# Fitting an antibody Fv to a mixed acidic and hydrophobic surface

Where carboxylates sit beside hydrophobic side chains, a binder has to cover the nonpolar surface without leaving a charge stripped of water and unpartnered. That was the problem posed by this site, formed from loops and helices of a MIP18 family-like domain-containing protein from Companilactobacillus.

Target: MSTNEIKQVLSTIIDPDMEIDIVNLGLIYNIELSDTICKITMTMPTRSCQYGESIVDKIKKTIENLDGVTQCNINLVWTPAWTKEKMTKLARLSLGM

Starting Fv: VH: QVQLVQSGAEVKKPGSSVKVSCKASGYTFTNYAISWVRQAPGQGLEYLGYILPRQGYTNYNDKFKGRVTITADKSTSTAYMELSSLRSEDTAVYYCARLLKGGGKLQFAVWGQGTMVTVSS VL: DVVMTQSPLSLPVTLGQPASISCRSSQSVYHQFLGNRLYWFQQRPGQSPRRLIYKASNRDSGVPDRFSGSGSGTDFTLKISRVEAEDVGVYYCMQLRYHPRTFGQGTKLEIK

Here is the predicted structure of the unmutated complex.
Amino acid sequence: MSTNEIKQVLSTIIDPDMEIDIVNLGLIYNIELSDTICKITMTMPTRSCQYGESIVDKIKKTIENLDGVTQCNINLVWTPAWTKEKMTKLARLSLGM
Amino acid sequence: QVQLVQSGAEVKKPGSSVKVSCKASGYTFTNYAISWVRQAPGQGLEYLGYILPRQGYTNYNDKFKGRVTITADKSTSTAYMELSSLRSEDTAVYYCARLLKGGGKLQFAVWGQGTMVTVSS
Amino acid sequence: DVVMTQSPLSLPVTLGQPASISCRSSQSVYHQFLGNRLYWFQQRPGQSPRRLIYKASNRDSGVPDRFSGSGSGTDFTLKISRVEAEDVGVYYCMQLRYHPRTFGQGTKLEIK
């Protein structure tokens, strides 16, 4: 299991408001895999996001269900703050930005 | 030229199913959502749901929950909408659409030509 | 579901005169990052719908500048500054803030 494979799995997790996956939205800051323990450093668009806890839970469950991962630790950070410039070009085109 | 071309008209009996296809060309199919919308004769527009073809993610209008299935075949750049347990009130024109506002050549929404589905006993 | 209410439902207009169509949502369709999640569509007789306006006020490419959109939150307006014969059809607003996406009832524009 590689960090690129984990990133591809994360790209199946969709922000329901923006209809864009969380990777293209630019929410994933770093992925570390040491042996079978995955650490994901990420943010949310704002601290008050109503779906933030459900997205974090979905990430954890999805990644822990992978062969080769026994534990997924989510490090939710607010620095650097998310801005729309963190979106990929694909995400910006999809949303008309 | 960006196009969505739909399958032909269908006549169905109540209780059966219909599957409408929507073939995309002129753009990268996996980059954009495909939405499905219907319009009963003389009536307004009604949203059914959408698919993100790259991920296979779908979102459905709960009004149709359990009866509508939207799929995509990336190898043929084709989206499908299947509606089961048909009723006479499902008689409508069914549209697929790419509803986005991209720059350049992709700056407008694209609709399929529509597929008339008639449900009669 | 978010209810979108258009008025008027029928709009007879003299050629060359302005037209105005109102669309109200049962709750705000404003998104703090995506702006007003509101589109306007035109459906000419016998044709598929065509998007005119996105984000409440942005004209799609190829849409004549006599069409303009305005409004925010719950209250939106589509204006045609000088109605032409080709503008005959039904106009729909649609919100994309909440699922399911919902349309207004439509406004039928006719030349009187």
């Amino acid at each position: 299991m590689s960090t690129n494979e984990i990133k591809q799995v994360l790209s199946t997790i969709i922000d329901p408001d923006m209809e864009i996956d969380i990777v293209n939205l630019g929410l994933i800051y770093n992925i570390e895999l040491s042996d079978t323990i995955c650490k994901i450093t990420m943010t949310m668009p704002t601290r008050s996001c109503q779906y933030g806890e459900s997205i974090v839970d979905k990430i954890k469950k999805t990644i822990e269900n992978l062969d080769g991962v026994t534990q997924c630790n989510i490090n939710l950070v607010w620095t650097p703050a998310w801005t729309k410039e963190k979106m990929t070009k694909l995400a910006r085109l999809s949303l008309g930005m | 030229q960006v196009q969505l071309v739909q399958s032909g008209a269908e006549v169905k009996k109540p209780g059966s199913s219909v599957k409408v296809s929507c073939k995309a060309s002129g753009y990268t199919f996996t980059n954009y959502a495909i939405s499905w919308v219907r319009q009963a004769p003389g009536q307004g527009l009604e949203y059914l749901g959408y698919i993100l073809p790259r991920q296979g993610y779908t979102n459905y209008n709960d009004k149709f929950k359990g009866r509508v299935t939207i799929t995509a075949d990336k190898s043929t750049s084709t989206a499908y909408m299947e509606l089961s347990s048909l009723r006479s009130e499902d008689t409508a024109v069914y549209y697929c659409a790419r509803l986005l506002k991209g720059g350049g050549k992709l700056q407008f929404a694209v609709w399929g030509q529509g597929t008339m589905v008639t449900v009669s006993s | 579901d978010v209810v979108m209410t258009q008025s008027p439902l029928s709009l007879p207009v003299t050629l060359g005169q302005p037209a105005s169509i109102s669309c109200r949502s049962s709750q705000s369709v404003y998104h703090q990052f995506l702006g007003n999640r509101l589109y306007w569509f035109q459906q000419r007789p016998g044709q598929s719908p065509r998007r005119l306006i996105y984000k409440a006020s942005n004209r799609d490419s190829g849409v004549p500048d006599r069409f303009s959109g305005s409004g925010s939150g719950t209250d939106f307006t589509l204006k045609i500054s000088r109605v032409e014969a080709e503008d005959v059809g039904v106009y729909y607003c649609m919100q994309l803030r909440y699922h399911p996406r919902t349309f207004g009832q439509g406004t039928k524009l006719e030349i009187k």

All structures were computed, and each effect came from comparing predicted interfaces, not from measurement. Each mutant was made from the incumbent, the best design up to that point, and compared with it. Binder residues are marked VH or VL, and numbering runs sequentially along each chain.

## 1. VL L34W

Predicted affinity fell with VL L34W. In CDR-L1, the leucine had rested against target M18 and L95, whereas the tryptophan could not be placed reliably. An indole may have been a poor shape for the space beside those side chains. The starting design remained the incumbent.

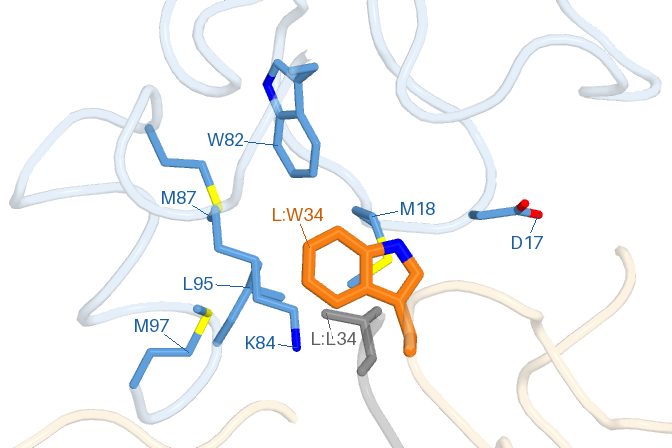
VL L34W near target M18, W82, L95 and M97, with the old side chain gray, the new one orange and target residues blue. Each close-up shows one of several predicted models, with close polar atoms joined by dashes; the text follows the consensus of the predictions, so the two can differ.

## 2. VH Y32F/K101G

VH Y32F/K101G left predicted affinity about where it was, and the pair was not kept. The CDR-H1 tyrosine had only grazed target L93 and S94, while the CDR-H3 lysine lay against target L95. Neither replacement had a well-defined position, and the result could not distinguish two neutral substitutions from two that cancelled.

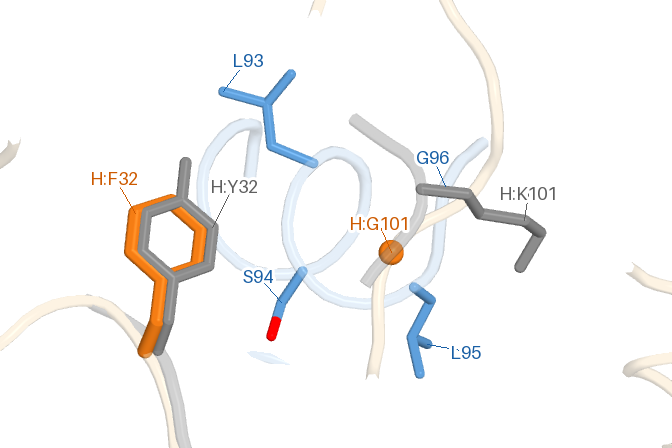
VH Y32F/K101G laid onto the earlier design's pose, with target L93, S94, L95 and G96.

## 3. VL H99N/R101K

The VL H99N/R101K mutant was predicted to bind far more tightly and became the incumbent. In CDR-L3, the asparagine kept the histidine's hydrogen bond to target E19, but gave up its packing there and its bond to the target P16 backbone. The lysine preserved the arginine's salt bridge to E19.

The new contacts appeared elsewhere: VH Y50 hydrogen-bonded to target E19, VH K101 bonded to that residue's backbone, and VL F33 reached target K84. Two smaller side chains may have let both domains settle around the glutamate, though neither substitution could be credited separately.

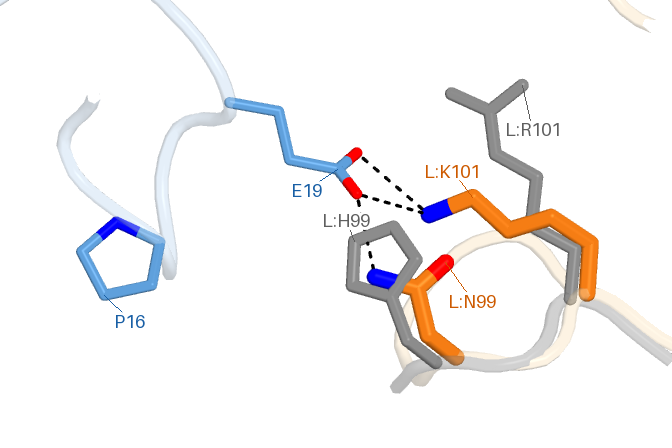
VL H99N/R101K beside target P16 and E19.

## 4. VH G102V/VL L34T

Combining VH G102V with VL L34T made no appreciable difference to predicted affinity, so the incumbent stood. The valine made fuller contact with target L95 and G96 than glycine had, and VL K55 also met G96. The threonine kept target L95 but traded M18 for M97. Meanwhile VH K101 lost target L95 and its bond to the E19 backbone, and VL H31 lost its packing against target D17. Gains and losses plausibly balanced.

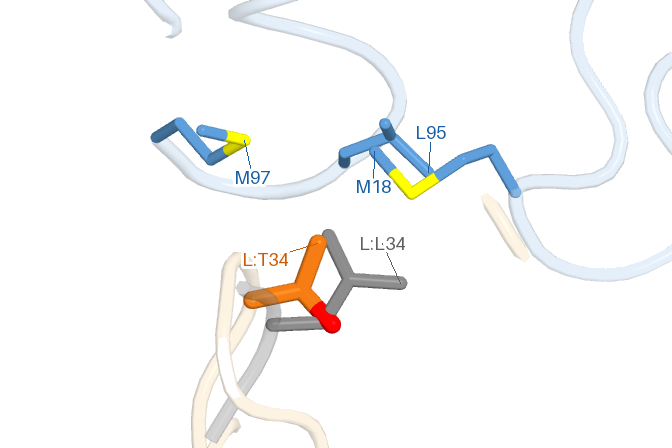
VL L34T with target M18, L95 and M97.

## 5. VH Y57M/VL F33M

With VH Y57M/VL F33M, predicted affinity fell sharply. The CDR-H2 tyrosine had covered target I14, and the CDR-L1 phenylalanine had nestled among target M18, P45, T46, W82 and K84. The placement of both methionines was uncertain. Flexible chains probably replaced the flat rings poorly, but either substitution could have caused most of the loss.

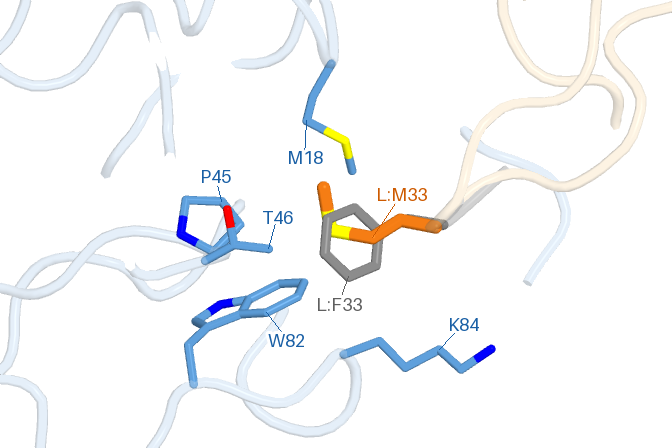
VL F33M among target M18, P45, T46, W82 and K84.

## 6. VH Y50D

VH Y50D was expected to be a much weaker binder. The CDR-H2 tyrosine had offered target E19 both a ring to lie against and a hydrogen bond. Aspartate instead put a negative charge next to that carboxylate, likely adding repulsion to the loss of the ring. VH N59 picked up a hydrogen bond to E19, but VH K101 lost its hold on the E19 backbone and on target L95.

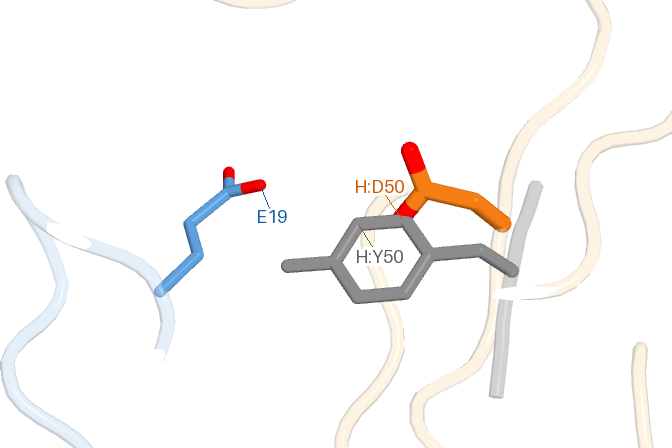
VH Y50D next to target E19.

## 7. VH Q107V

Predicted affinity was essentially unchanged by VH Q107V, which was not carried forward. Glutamine and valine alike only brushed target L93 from CDR-H3, so there seemed little to lose in this background. VH K101 exchanged its hydrogen bond to the target E19 backbone for a salt bridge with the side chain.

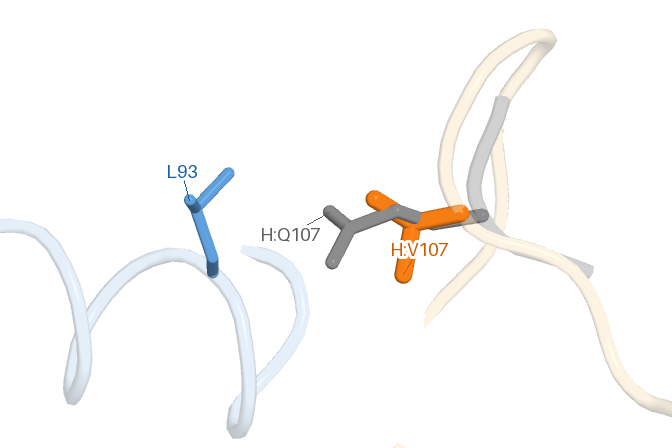
VH Q107V beside target L93.

## 8. VH A33D

The VH A33D mutant was predicted to bind about as tightly as the incumbent and did not replace it. Neither residue at this CDR-H1 position engaged the target consistently. A backbone-to-backbone hydrogen bond formed between VH G102 and target S94, perhaps offset by VH Y50 losing its packing against target E19.

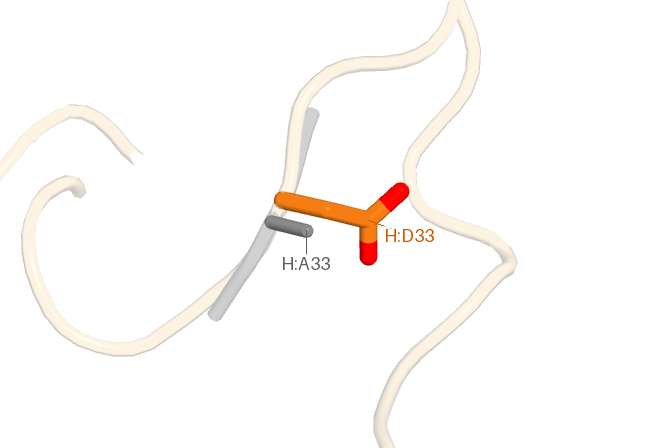
VH A33D, with no target residue close enough to be drawn.

## 9. VH G102E/VL K101M

VH G102E/VL K101M brought a steep fall in predicted affinity. Methionine could not supply the VL lysine's salt bridge to target E19, and glutamate added bulk and charge where glycine had skimmed target L95 and G96. Either could have been costly, and with neither new residue modelled reliably, the cause stayed open.

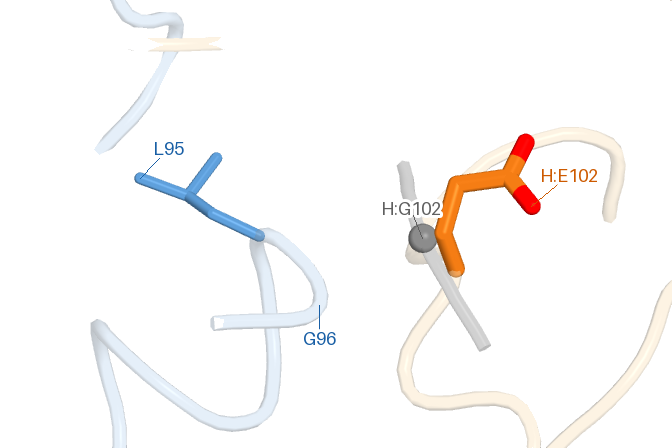
VH G102E near target L95 and G96.

## 10. VH Y50R

VH Y50R was predicted to bind far more weakly. A cation might seem a natural partner for target E19, but the arginine found no dependable position in place of the tyrosine's packing and hydrogen bond. Since both charges fared badly here, the position appeared to need the neutral ring and its hydroxyl.

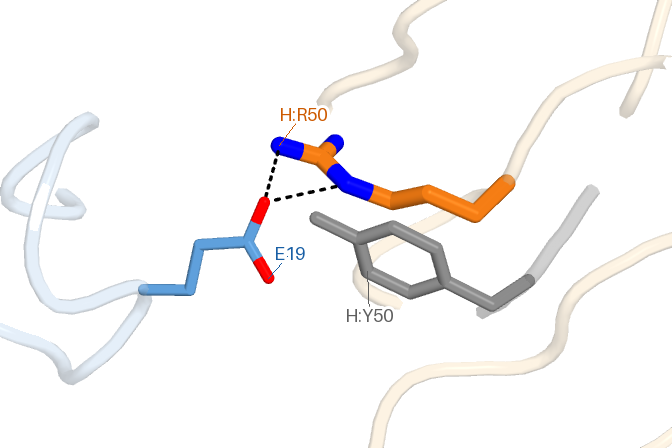
VH Y50R next to target E19.

## 11. VH Q55N

Shortening the side chain through VH Q55N lowered predicted affinity. From CDR-H2, glutamine had hydrogen-bonded to target D21 and the S11 backbone while lying across T12 and I14. Asparagine kept only the T12 contact. The same amide, one methylene shorter, apparently could not reach its partners.

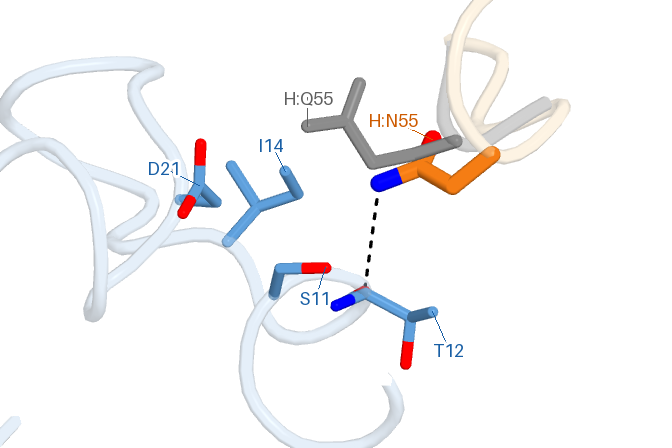
VH Q55N with target S11, T12, I14 and D21.

## 12. VH Y32F

Predicted affinity rose with VH Y32F alone, and this mutant became the incumbent. The tyrosine had leaned on target S94; phenylalanine engaged both L93 and S94, although VH K101 lost its bond to the target E19 backbone. Removing the hydroxyl probably suited the nonpolar leucine. VH K101G might have masked this benefit in mutant 2, but the background there was different.

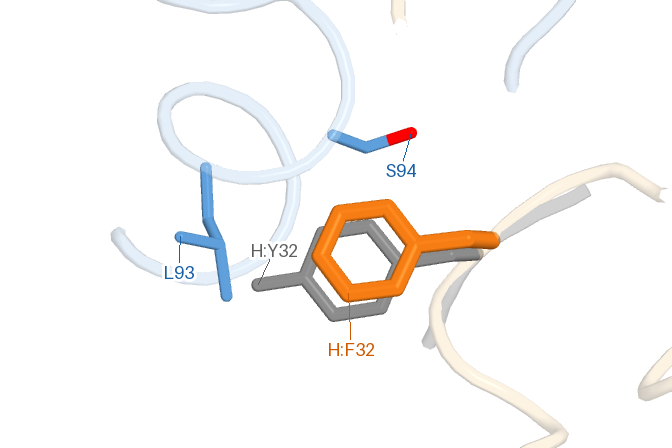
VH Y32F beside target L93 and S94.

## 13. VH F108K

VH F108K was expected to be a stronger binder and took over as the incumbent. Neither side chain at this CDR-H3 position made lasting contact with the target. However, the VH N31 backbone gained a hydrogen bond to target S94, and VH K101 came to lie against target E19. The effect was presumably indirect, perhaps through a shift in how the loops sat.

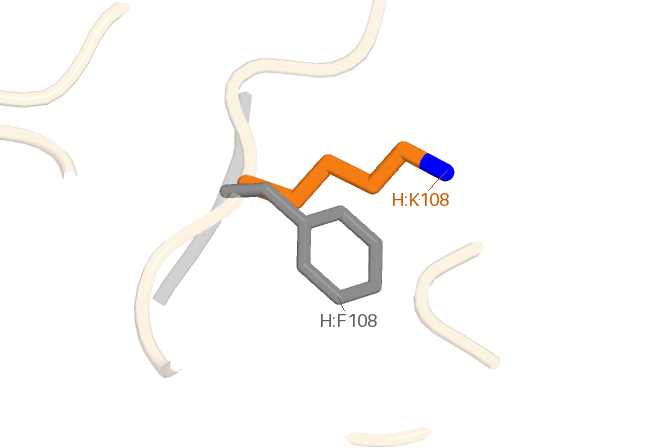
VH F108K, with no target residue near enough to be shown.

## 14. VH Q107A

Predicted affinity dropped steeply with VH Q107A. In this incumbent the glutamine hydrogen-bonded to the target L93 backbone, whereas alanine only grazed that residue, and the bond from VH N31 to target S94 went too. New contacts from VL L34 to target M97 and from VL K55 to the target G96 backbone did not compensate. Valine may have been tolerated in mutant 7 because the glutamine had not yet formed its bond.

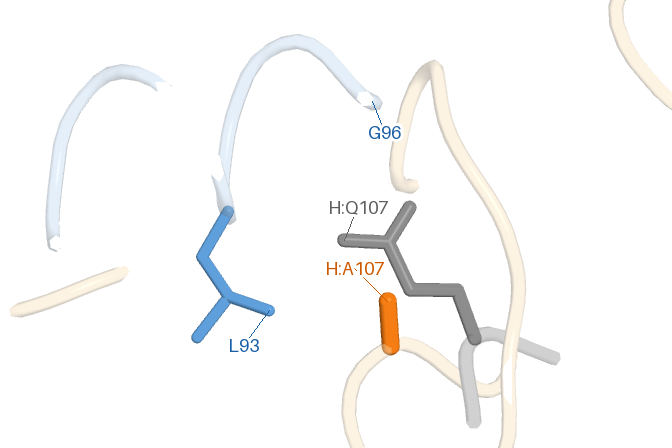
VH Q107A with target L93 and G96.

## 15. VH K101V

The VH K101V mutant was predicted to bind more weakly. Lysine had suited the mixed surface, running along target E19 and L95 and pairing its charge with E19. Valine merely brushed target S94. VH F32 and VH Q107 also lost their contacts with target L93, suggesting a wider disturbance, although VL K55 gained a bond to the target G96 backbone.

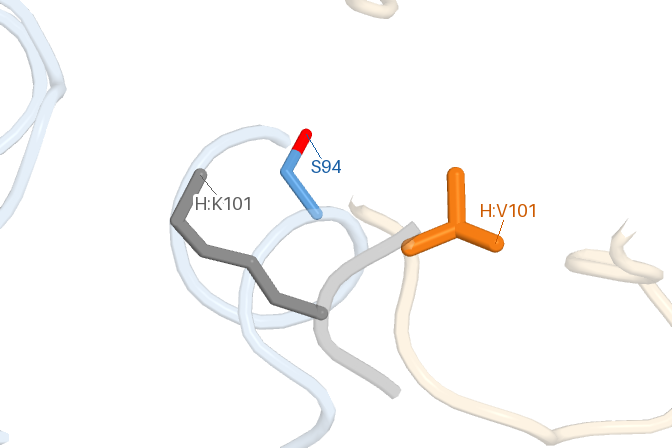
VH K101V near target S94, with the old binder laid onto the new pose.

## 16. VH L52R

A large fall in predicted affinity followed VH L52R. The CDR-H2 leucine had sat against target I14, while arginine hydrogen-bonded to the target E19 backbone instead. That bond was probably poor payment for losing a hydrophobic contact and bringing a bulky charge into the interface.

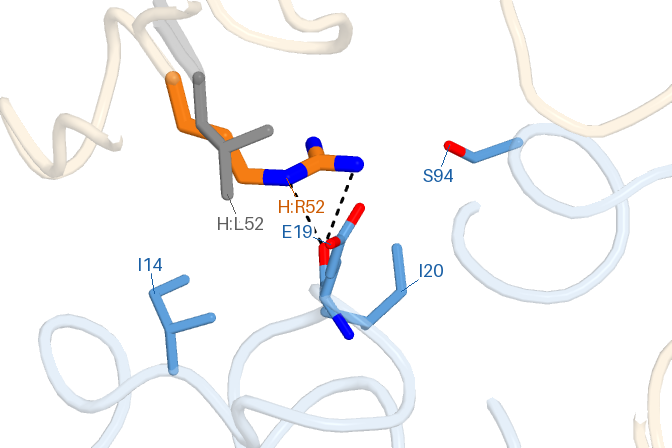
VH L52R with target I14, E19, I20 and S94.

## 17. VH Y57I

VH Y57I was expected to be a far weaker binder. Both side chains contacted target I14, so the contacts alone did not explain the loss. A need for the broad tyrosine ring would fit both this result and mutant 5.

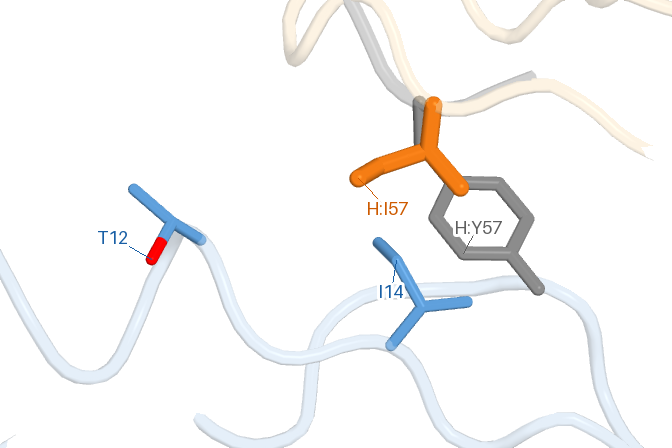
VH Y57I beside target T12 and I14.

## 18. VL L34F

With VL L34F, the Fv was predicted to bind much more weakly, and the incumbent stayed. Phenylalanine met target M18 and L95 just as leucine had, leaving no lost contact to blame. Taken with the tryptophan result and the tolerated threonine in mutant 4, this suggested that rigid aromatic rings fitted badly here.

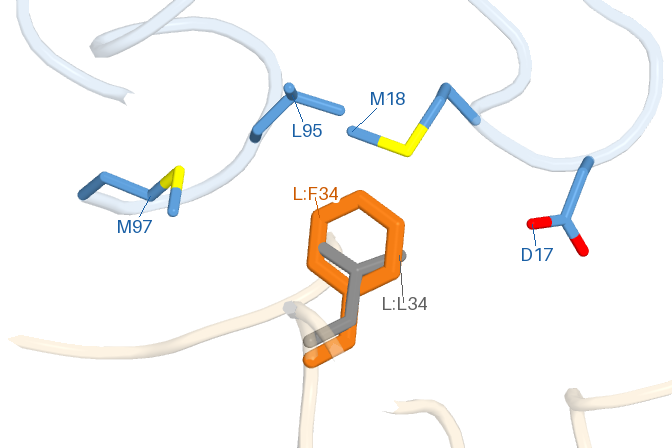
VL L34F with target D17, M18, L95 and M97.

## The final design and what the target favored

The best design was mutant 13, carrying VH Y32F/F108K and VL H99N/R101K. It had a confidently modelled interface and was predicted to bind far more tightly than the start.

Final Fv: VH: QVQLVQSGAEVKKPGSSVKVSCKASGYTFTNFAISWVRQAPGQGLEYLGYILPRQGYTNYNDKFKGRVTITADKSTSTAYMELSSLRSEDTAVYYCARLLKGGGKLQKAVWGQGTMVTVSS VL: DVVMTQSPLSLPVTLGQPASISCRSSQSVYHQFLGNRLYWFQQRPGQSPRRLIYKASNRDSGVPDRFSGSGSGTDFTLKISRVEAEDVGVYYCMQLRYNPKTFGQGTKLEIK

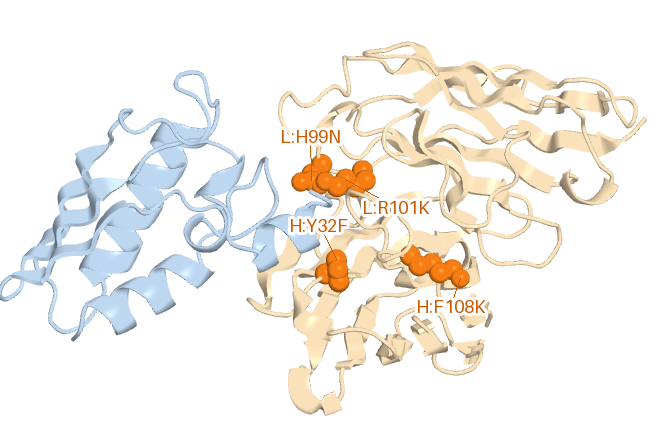
The whole final complex, with the target pale blue, the binder pale orange and side chains that differ from the start as orange spheres.

The predictions favored surrounding target E19 with lysines at VH 101 and VL 101 and neutral hydrogen-bond donors at VH Y50 and VL N99. Target D17 was partnered by VL H31 and VL R97, neither of which was varied. Glutamine's reach was preferred at VH 55, for target S11 and D21, and in the final background at VH 107, for the target L93 backbone.

On the nonpolar surfaces, the models favored VH L52 and VH Y57 over target I14, VH F32 against target L93, and VL L34 against target M18 and L95. VL F33 occupied the patch around target M18 and W82, though it was never tested alone. Away from direct contact, lysine was preferred to phenylalanine at VH 108.

The predictions argued against a charge at VH 50, arginine at VH 52, an aliphatic replacement at VH 57, an aromatic ring at VL 34, and shortening the polar side chains that bonded to the target from VH 55, VH 101 and VH 107.